# Side-chain replacements in an antibody against an anti-sigma factor antagonist

The target was a bacterial anti-sigma factor antagonist: MDINRTHYNRCSVVWANGRIDTNTAPDLEKAFKEVINENKANIVFDMDEVNFISSRGIWVILETQKACKREDGDFVIAQANEDIKKSLDLAGVQHFVHMYDDLIEAVGSF

The starting antibody Fv, numbered sequentially along each chain (H: heavy, L: light, target residues unprefixed), was: VH: QVQLVQSGAEVKETGESLNISCKVSGNISTYLWISWVRQMPGNGLEWMGRINLDSSDTNYRPSFQGHVTISADKSTSTAYLQWRSLKASDTAMYYCARSDVESIGDTKEKGSLDIWGQGTMVTVSS VL: EIVMTQSPLTLPVTPGAPASISCRSSQSVLNRRRLSTLDWYLQKPGQSPQLLIYLAAIRESGVPDRFSGSGSGTDFTLKISRVEAEDVGVYYCMQTLSGFDFGQGTRLEIK

Here is the predicted structure of the unmutated complex.
């Protein structure tokens, strides 16, 4: 799993590829924590190339959203495919995290 | 809130040295880059180069490399633009501007210039 | 180096009328996430430049919604839906994908 981040004017985009599972979710969690620790509590998670997410991955998303809110920021998702959206919807993530089809919409929401 | 405050206007003669400054107030991140932008009288904007205030890494537009020196003092949060020997063609307004974007991994973006200093007018007479 | 070409170079506008400014890059300014790394700046008379639009389409904080940016890759447009007297100045596009390159500027004038 590759992880990249870019800090824009009002948010940071974190991108990852492949599978978010028990083996890779800790690396994703570390990346989000590093962004928040740099006082960048507005996060867009770009899921364009994510093809699988486990329960551990969903937990990382929800915990990161809570951490962003504690810092008066927000956490949103961009470009999740239909299978990923179904998994997130089944876990109720849509009640806490806004999801955008386009990356530009997610970045512009801040 | 971040602000960029530049040193005052300069009137110089050809061949003199000059150092102008850009002081950053407020919280400074490791991603803070200060760019210098020239505007010759009646002309548009030209990016000259930039420096990371934390690392002192510098990038120059090739046409300015060797003509000016960009430096920083991390302890005072100040960037500098320096000439060893001024030319009449150095007469211009000089702006500093920040970008707080650094690409990590696959992206090479330099970021937007979201906060600008007030400008330093430099007049060089022969 | 990416050449940024603006048109028109001077744009006289009646107050309340729309305005449109074009910017073309000599090569694509799309990043690997398919965002266009294109800014718009306004320099009002006697002032420093100010950021209006970044990533081709996102308004900077405090910029009125009458300003909008569009385009992708190499062709970009800044629109002002209703020009006001305070909009007078020189508008610059700038690419940030590879270095920093400004367009020549477009001077907006009230007729």
């Amino acid at each position: 799993m590759d992880i990249n981040r870019t800090h824009y004017n009002r948010c940071s985009v974190v991108w990852a590829n492949g599978r978010i599972d028990t083996n890779t979710a800790p690396d994703l969690e570390k990346a989000f924590k590093e962004v928040i620790n740099e006082n960048k509590a507005n996060i867009v998670f770009d899921m364009d190339e994510v093809n699988f997410i486990s329960s551990r991955g969903i937990w990382v998303i929800l915990e990161t959203q809570k951490a962003c809110k504690r810092e008066d920021g927000d956490f949103v998702i961009a470009q999740a495919n239909e299978d990923i959206k179904k998994s997130l919807d089944l876990a109720g993530v849509q009640h806490f995290v806004h999801m955008y089809d386009d990356l530009i919409e997610a970045v512009g929401s801040f | 809130q971040v602000q960029l405050v530049q040193s005052g206007a300069e009137v110089k003669e050809t061949g003199e040295s000059l150092n102008i400054s850009c002081k950053v107030s407020g919280n400074i991140s490791t991603y803070l880059w200060i760019s210098w932008v020239r505007q010759m009288p009646g002309n548009g904007l030209e990016w000259m180069g930039r420096i990371n205030l934390d690392s002192s890494d510098t990038n120059y537009r090739p046409s300015f490399q060797g003509h000016v020196t960009i430096s920083a003092d991390k302890s005072t949060s100040t960037a500098y633009l320096q000439w060893r020997s001024l030319k009449a063609s150095d007469t211009a307004m000089y702006y500093c501007a920040r970008s707080d974007v650094e690409s990590i991994g696959d992206t090479k973006e330099k970021g937007s210039l979201d906060i600008w200093g007030q400008g330093t007018m430099v007049t060089v007479s022969s | 180096e990416i050449v940024m070409t603006q048109s028109p170079l001077t744009l006289p506008v009646t107050p309340g009328a729309p305005a449109s400014i074009s910017c073309r890059s000599s090569q694509s300014v799309l990043n690997r996430r398919r965002l266009s790394t294109l800014d718009w700046y306004l320099q009002k008379p006697g002032q420093s430049p100010q950021l209006l639009i970044y990533l081709a389409a996102i308004r900077e904080s405090g910029v009125p919604d009458r300003f909008s940016g569009s385009g992708s890759g190499t062709d970009f447009t800044l629109k002002i839906s209703r020009v006001e007297a305070e909009d007078v100045g020189v508008y610059y596009c700038m690419q940030t994908l590879s270095g920093f390159d400004f367009g020549q500027g477009t001077r907006l004038e009230i007729k």

Every structure and binding effect here was predicted by computer, and none was measured.

Step 1. In CDR-H3, H:Ile104 was changed to Lys and H:Asp114 to Glu. Computed binding went up. The lysine kept the isoleucine's backbone hydrogen bond to the target's Arg5 and added a salt bridge to Glu38, though it brought a positive charge close to Arg5. Where the aspartate had only grazed Asn9, the longer glutamate packed against it and paired with Arg10. The new charge pairs probably outweighed that repulsion and the loss of H:Glu109's packing on Tyr8. This design became the baseline.

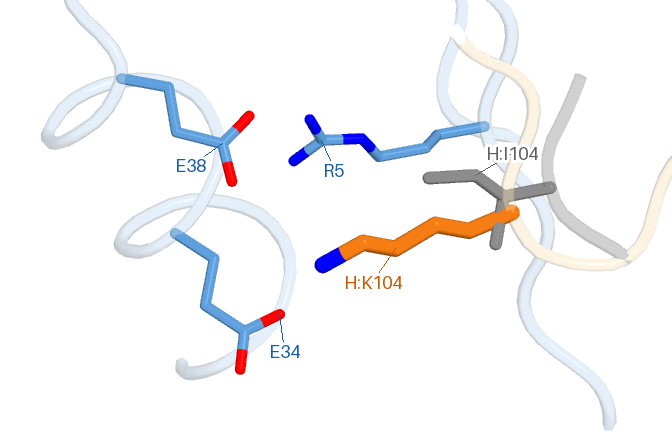
H:Ile104 to Lys beside Arg5, Glu34 and Glu38, with the old side chain in gray, the new one in orange and target residues in blue. Dashes in these pictures mark polar contacts in a single prediction; the description keeps to bonds found in a majority of the models.

Step 2. The replacements were H:Ser112 to Asn in CDR-H3 and L:Leu35 to Phe in CDR-L1. The variant was far inferior by the score, with no reliable binding pose. The serine had hydrogen-bonded to Asn9, and the leucine had nestled against Tyr8, Leu103 and Ile104, a hydrophobic patch spanning a target strand and helix. Either larger side chain may have crowded its site. The baseline stayed.

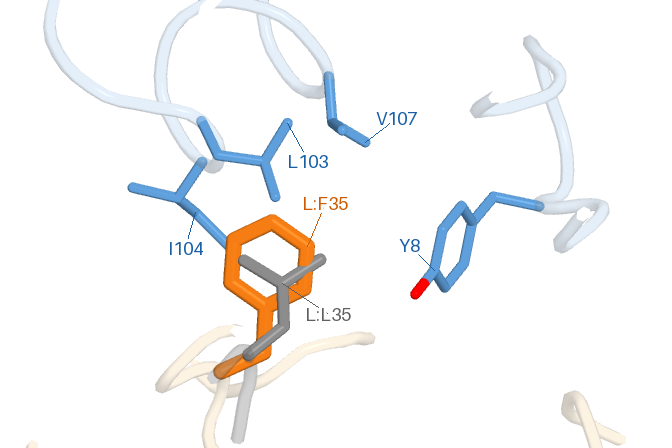
L:Leu35 to Phe with the target's Tyr8, Leu103, Ile104 and Val107.

Step 3. H:Gly105 to Ala in CDR-H3 was paired with L:Leu35 to Asn. Predicted binding was sharply reduced, and the complex could not be modelled with confidence. Asparagine is near leucine in size, but its polar amide is a poor match for the hydrophobic patch. The glycine had only brushed Asn4, though it may have allowed a loop shape that alanine disfavors. Neither replacement was kept.

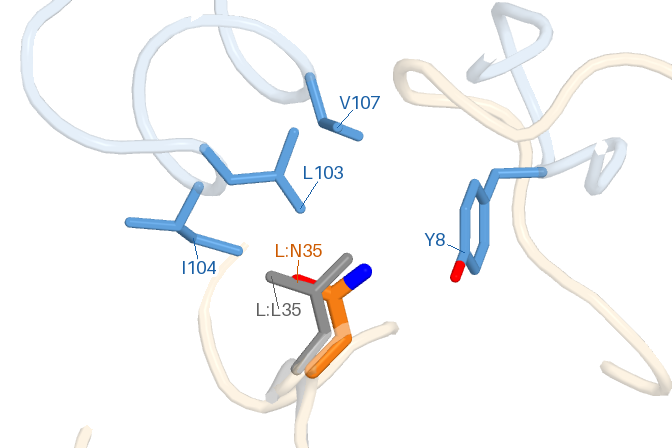
L:Leu35 to Asn, overlaid on the baseline pose, near Tyr8, Leu103, Ile104 and Val107.

Step 4. CDR-H3 received H:Glu102 to Asp, H:Ser103 to Asn and H:Thr107 to Val. The result was expected to be a stronger binder. Position 102 traded a backbone hydrogen bond with His7 for a salt bridge with Arg5. Position 103 lost its faint contact with Arg5 and Thr6, while the valine touched Thr6 lightly where threonine had made no lasting contact. The salt bridge was a plausible contributor, although its effect was not isolated. All three replacements entered the baseline.

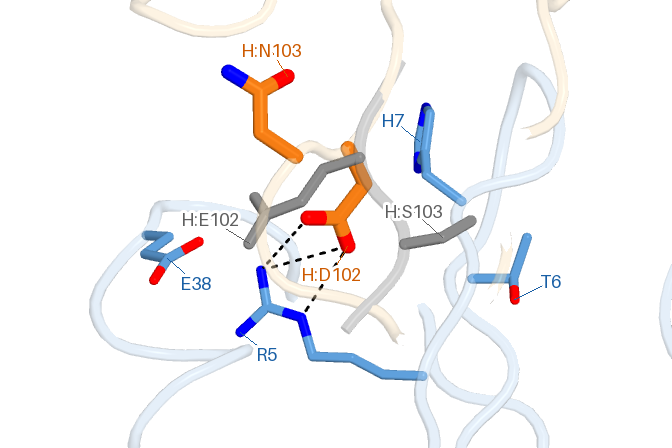
H:Glu102 to Asp and H:Ser103 to Asn beside the target's Arg5, Thr6, His7 and Glu38.

Step 5. L:Leu35 to Asp came with L:Tyr54 to Arg, in the framework next to CDR-L2. Computed binding went down steeply, leaving no dependable pose. Aspartate would put a charge against the hydrophobic patch, where shedding water is costly. Arginine would remove the ring that had packed on Asn9 and add positive charge near the target's Arg10. The baseline was retained.

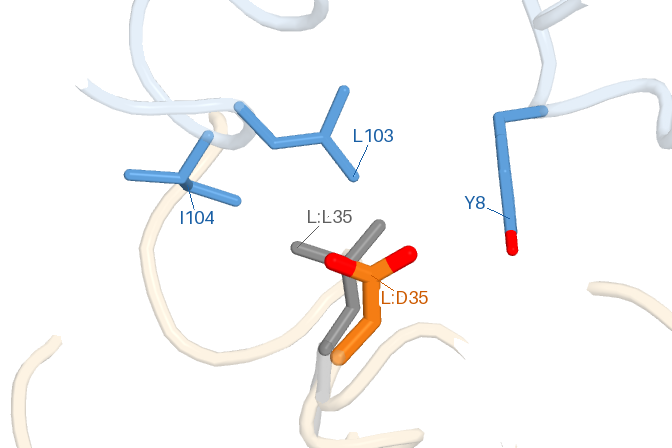
L:Leu35 to Asp, overlaid on the baseline pose, with Tyr8, Leu103 and Ile104.

Step 6. This step combined H:Lys104 to His and H:Asp106 to Pro in CDR-H3 with L:Leu55 to Ala in CDR-L2. It was expected to be a much weaker binder, and its placement on the target was uncertain. Histidine, shorter and mostly neutral, would struggle to replace the lysine's salt bridge to Glu38. Proline would restrict the loop and give up the aspartate's hydrogen bond to Asn4, and alanine would leave a gap where leucine had met Tyr8 and Ile104. All three were discarded.

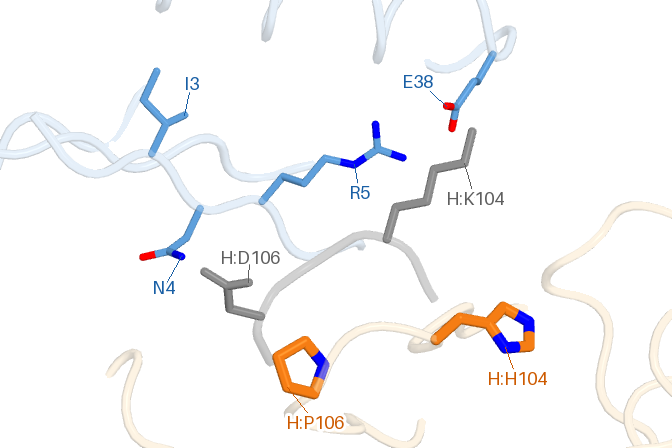
H:Asp106 to Pro and H:Lys104 to His, overlaid on the baseline pose, near the target's Ile3, Asn4, Arg5 and Glu38.

Step 7. H:Asp102 went back to Glu, and L:Leu35 was changed to Ser. Predicted binding was greatly reduced, without a trustworthy pose. The aspartate had paired with Arg5, but glutamate carries the same charge and had been tolerated in earlier baselines. That made the small, polar serine the likelier cause, since it could hardly cover Tyr8, Leu103 and Ile104. The baseline held.

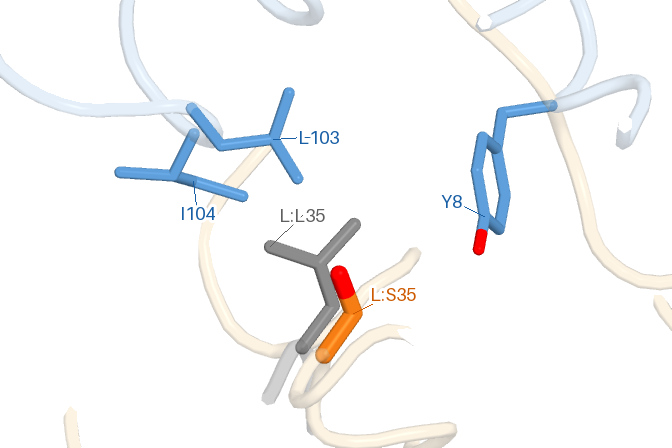
L:Leu35 to Ser, overlaid on the baseline pose, facing Tyr8, Leu103 and Ile104.

Step 8. H:Tyr31 to His in CDR-H1 was joined by L:Ser98 to Thr in CDR-L3. The pair proved superior by the score. Histidine preserved the tyrosine's packing and hydrogen bond with Glu38 but gave up its hydrogen bond to Arg5 and packing on Lys40. L:98 had no steady contact in either form. The contacts did not explain the gain, and both replacements were carried forward.

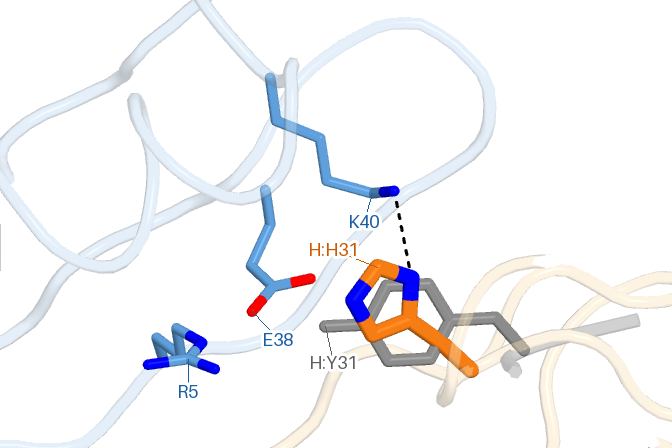
H:Tyr31 to His with the target's Arg5, Glu38 and Lys40.

Step 9. The replacements were H:His31 to Ile, H:Asp102 to Glu and H:Lys104 to Ile. Computed binding went down a long way. Isoleucine at 31 lost hold of Glu38, and isoleucine at 104 still packed on Arg5 but lost the backbone bond and the lysine's salt bridge, by now made with Glu34. Glutamate at 102 kept the Arg5 pairing but sat near the like-charged Glu38. The target's acidic helix had thus lost polar partners and gained a repulsive neighbor, a likely reason for the drop. Some packing on His7, Arg10 and the target's Ile104 also disappeared. The baseline stood.

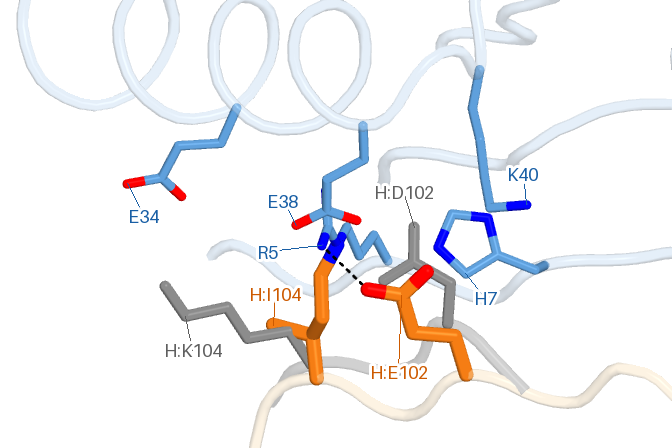
H:Asp102 to Glu and H:Lys104 to Ile among Arg5, His7, Glu34, Glu38 and Lys40.

Step 10. H:Lys104 to Ile, H:Val107 to Thr and H:Glu114 to Gln were made together. The design was far inferior by the score. Threonine gained a hydrogen bond to Thr6, and glutamine packed on Asn9 as glutamate had. Isoleucine kept the backbone bond and packing with Arg5 but could not pair with Glu34. Elsewhere, H:His31 lost its hydrogen bond to Glu38 and H:Asp100 its packing on His7. A looser grip on the acidic helix was again a plausible cause, and nothing was kept.

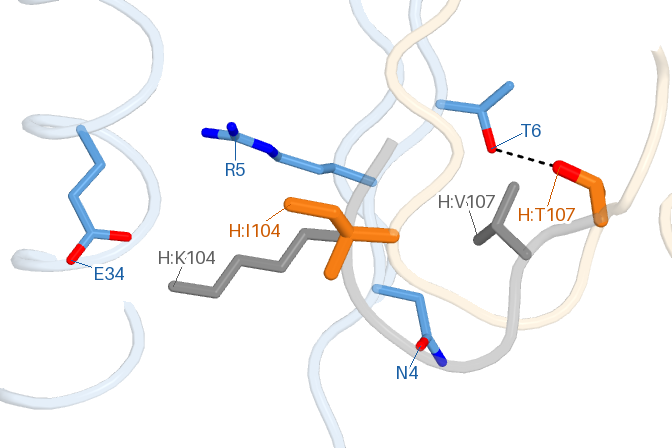
H:Lys104 to Ile and H:Val107 to Thr near the target's Asn4, Arg5, Thr6 and Glu34.

Step 11. H:Asn52 to His in CDR-H2 accompanied L:Thr37 to Leu in CDR-L1. Predicted binding was essentially unchanged. Neither original residue had held on to the target, and of the new ones only the leucine reached it, skimming Tyr8. The baseline was left as it was.

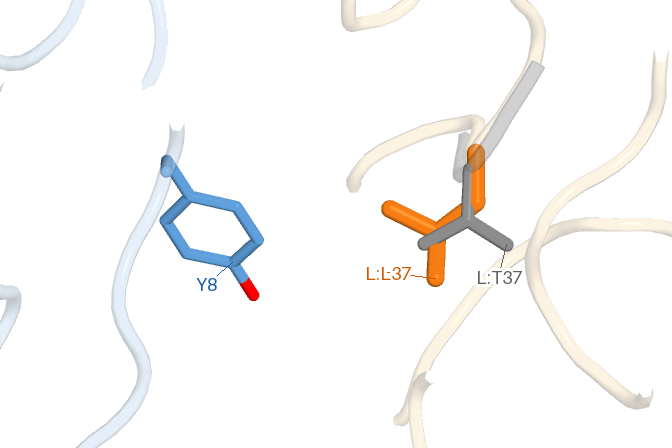
L:Thr37 to Leu beside the target's Tyr8.

Step 12. H:Lys104 was changed to Gln, L:Leu35 to Met and L:Leu55 to Phe. Computed binding fell heavily, and no convincing pose emerged. Neutral glutamine could not reproduce the salt bridge to Glu34. Methionine and phenylalanine are hydrophobic, but their shapes may have fitted Tyr8 and Ile104 less well than the leucines had. With the causes entangled, all three were dropped.

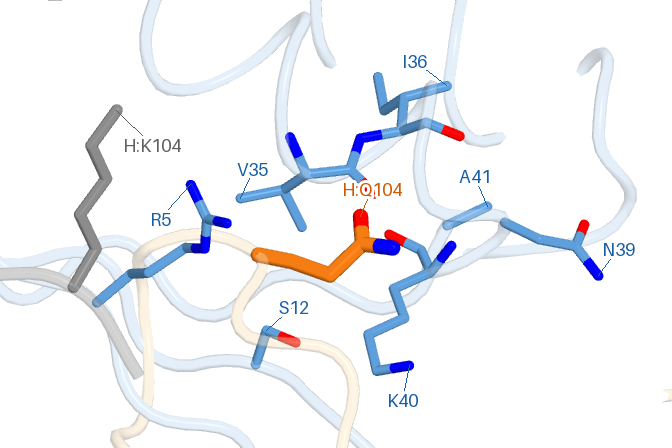
H:Lys104 to Gln, overlaid on the baseline pose, with Arg5, Ser12, Val35, Ile36, Asn39, Lys40 and Ala41.

Step 13. H:Asp54 to Tyr in CDR-H2 was combined with L:Arg34 to Gly in CDR-L1. A much weaker binder was predicted. Neither position contacted the target steadily before or after, so the contacts offered no explanation. The arginine had paired with Asp48 in the starting model, however, and glycine might also have loosened the loop carrying L:Leu35. The baseline remained.

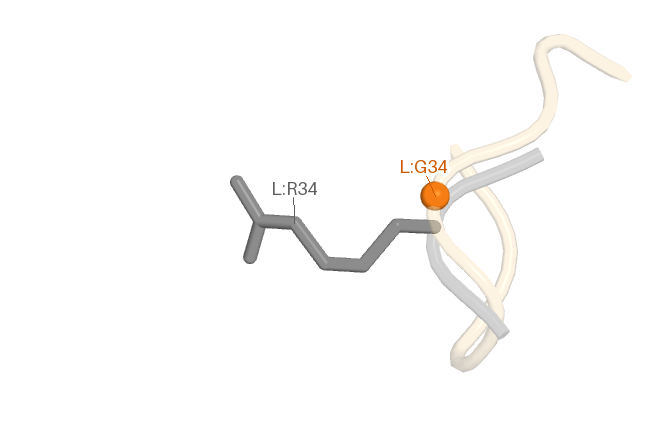
L:Arg34 to Gly, with no target residue close enough to draw.

Step 14. H:Lys110 to Gly in CDR-H3 came with L:Thr96 to Asn in CDR-L3. Predicted binding was improved. Neither site had a lasting target contact in either design, but H:Asp100 gained a hydrogen bond to His7. The effect may have been indirect, perhaps through a resettling of CDR-H3. This variant became the baseline.

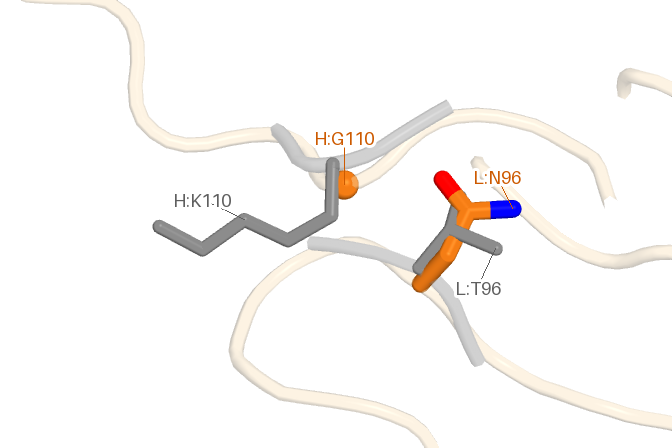
H:Lys110 to Gly and L:Thr96 to Asn, with no target residue near enough to show.

Step 15. The light chain received L:Arg34 to Asn and L:Tyr54 to Arg. Computed binding went down sharply, and the pose became unreliable. In this baseline L:Arg34 paired with Asp48, a salt bridge that neutral asparagine could not make. The tyrosine had lain against Tyr8, Asn9 and Arg10 and hydrogen-bonded to Arg10, which an arginine would tend to repel. Both replacements were set aside.

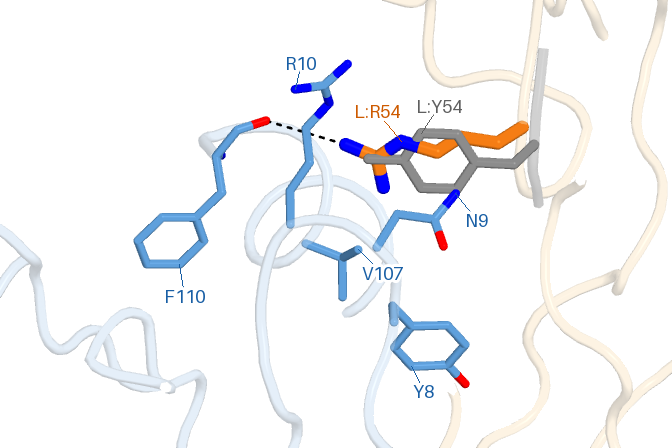
L:Tyr54 to Arg with the target's Tyr8, Asn9, Arg10, Val107 and Phe110.

Step 16. H:Asp100 to Glu in CDR-H3 and L:Arg33 to Lys in CDR-L1 each preserved charge. The variant was inferior by the score. Lysine retained the arginine's packing on Trp15 and Leu103 and its salt bridges to Asp46 and Glu49. Glutamate kept the Lys40 salt bridge but lost the hydrogen bond to His7. H:Asp102 gained a backbone bond to His7 and a pairing with Lys40 but came near Glu38, and L:Tyr54 stopped packing on Tyr8. The longer acid may have nudged the interface out of alignment. The baseline stayed.

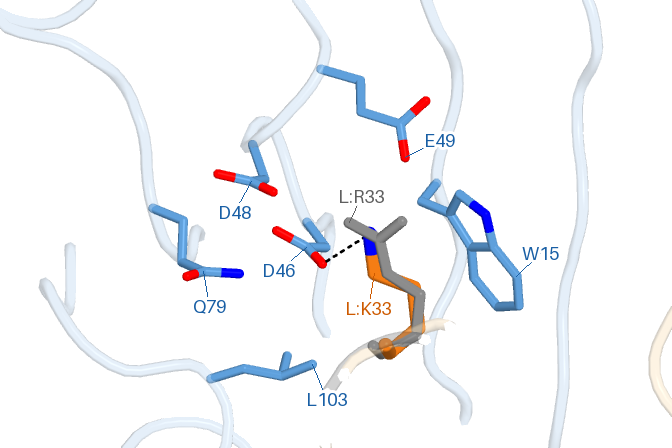
L:Arg33 to Lys among Trp15, Asp46, Asp48, Glu49, Gln79 and Leu103.

Step 17. H:Asp100 to Leu and H:Gly105 to Tyr were tried with L:Leu55 to Phe. Predicted binding was severely reduced, with no credible pose. Leucine could supply neither the hydrogen bond to His7 nor the salt bridge to Lys40. Tyrosine added bulk where glycine had just skirted Asn4, and phenylalanine may have crowded Tyr8 and Ile104. None was adopted.

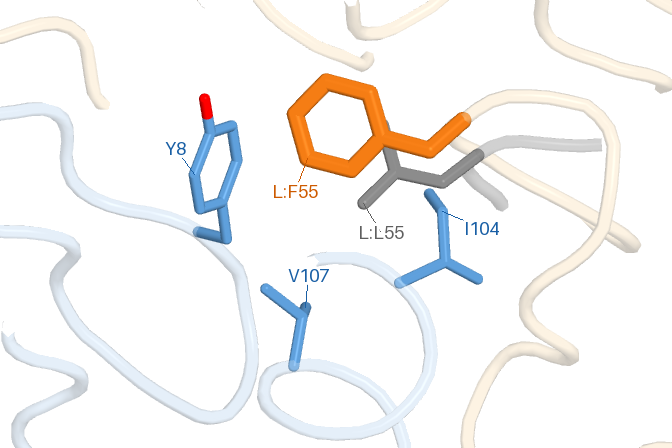
L:Leu55 to Phe against the target's Tyr8, Ile104 and Val107.

The best design overall came from step 14 and included the replacements from steps 1, 4 and 8. It had a confidently modelled interface and was expected to bind far more strongly than the start.

Its sequence was: VH: QVQLVQSGAEVKETGESLNISCKVSGNISTHLWISWVRQMPGNGLEWMGRINLDSSDTNYRPSFQGHVTISADKSTSTAYLQWRSLKASDTAMYYCARSDVDNKGDVKEGGSLEIWGQGTMVTVSS VL: EIVMTQSPLTLPVTPGAPASISCRSSQSVLNRRRLSTLDWYLQKPGQSPQLLIYLAAIRESGVPDRFSGSGSGTDFTLKISRVEAEDVGVYYCMQNLTGFDFGQGTRLEIK

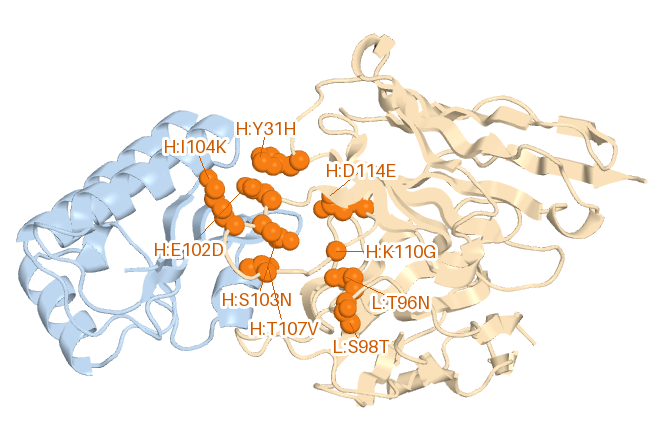
The final complex, with the target in pale blue, the binder in pale orange and side chains that differ from the start as orange spheres.

Against this target, the predictions favored hydrophobic light-chain contacts flanked by matched charges. Leucines at L:35 and L:55 covered the patch around Tyr8 and Ile104, and L:Ile58 continued along the helix to Val107 and Gly108. L:Tyr54 supplied a ring and a hydrogen bond at the Asn9–Arg10 loop, where H:Ser112, H:Glu114 and L:Glu60 added polar contacts. L:Asn31 and H:Glu109 hydrogen-bonded to Tyr8, and arginines at L:33 and L:34 met Asp46, Glu49 and Asp48.

Along the Arg5–His7 strand and the acidic helix, the models preferred short acids at H:100 and H:102, lysine at H:104 for Glu34 or Glu38, and a hydrogen-bonding ring at H:31 for Glu38. They disfavored variants that altered either leucine, removed the charge at H:104 or L:34, put arginine at L:54, or enlarged H:Gly105. Since replacements always came in groups, these were predicted trends rather than isolated effects.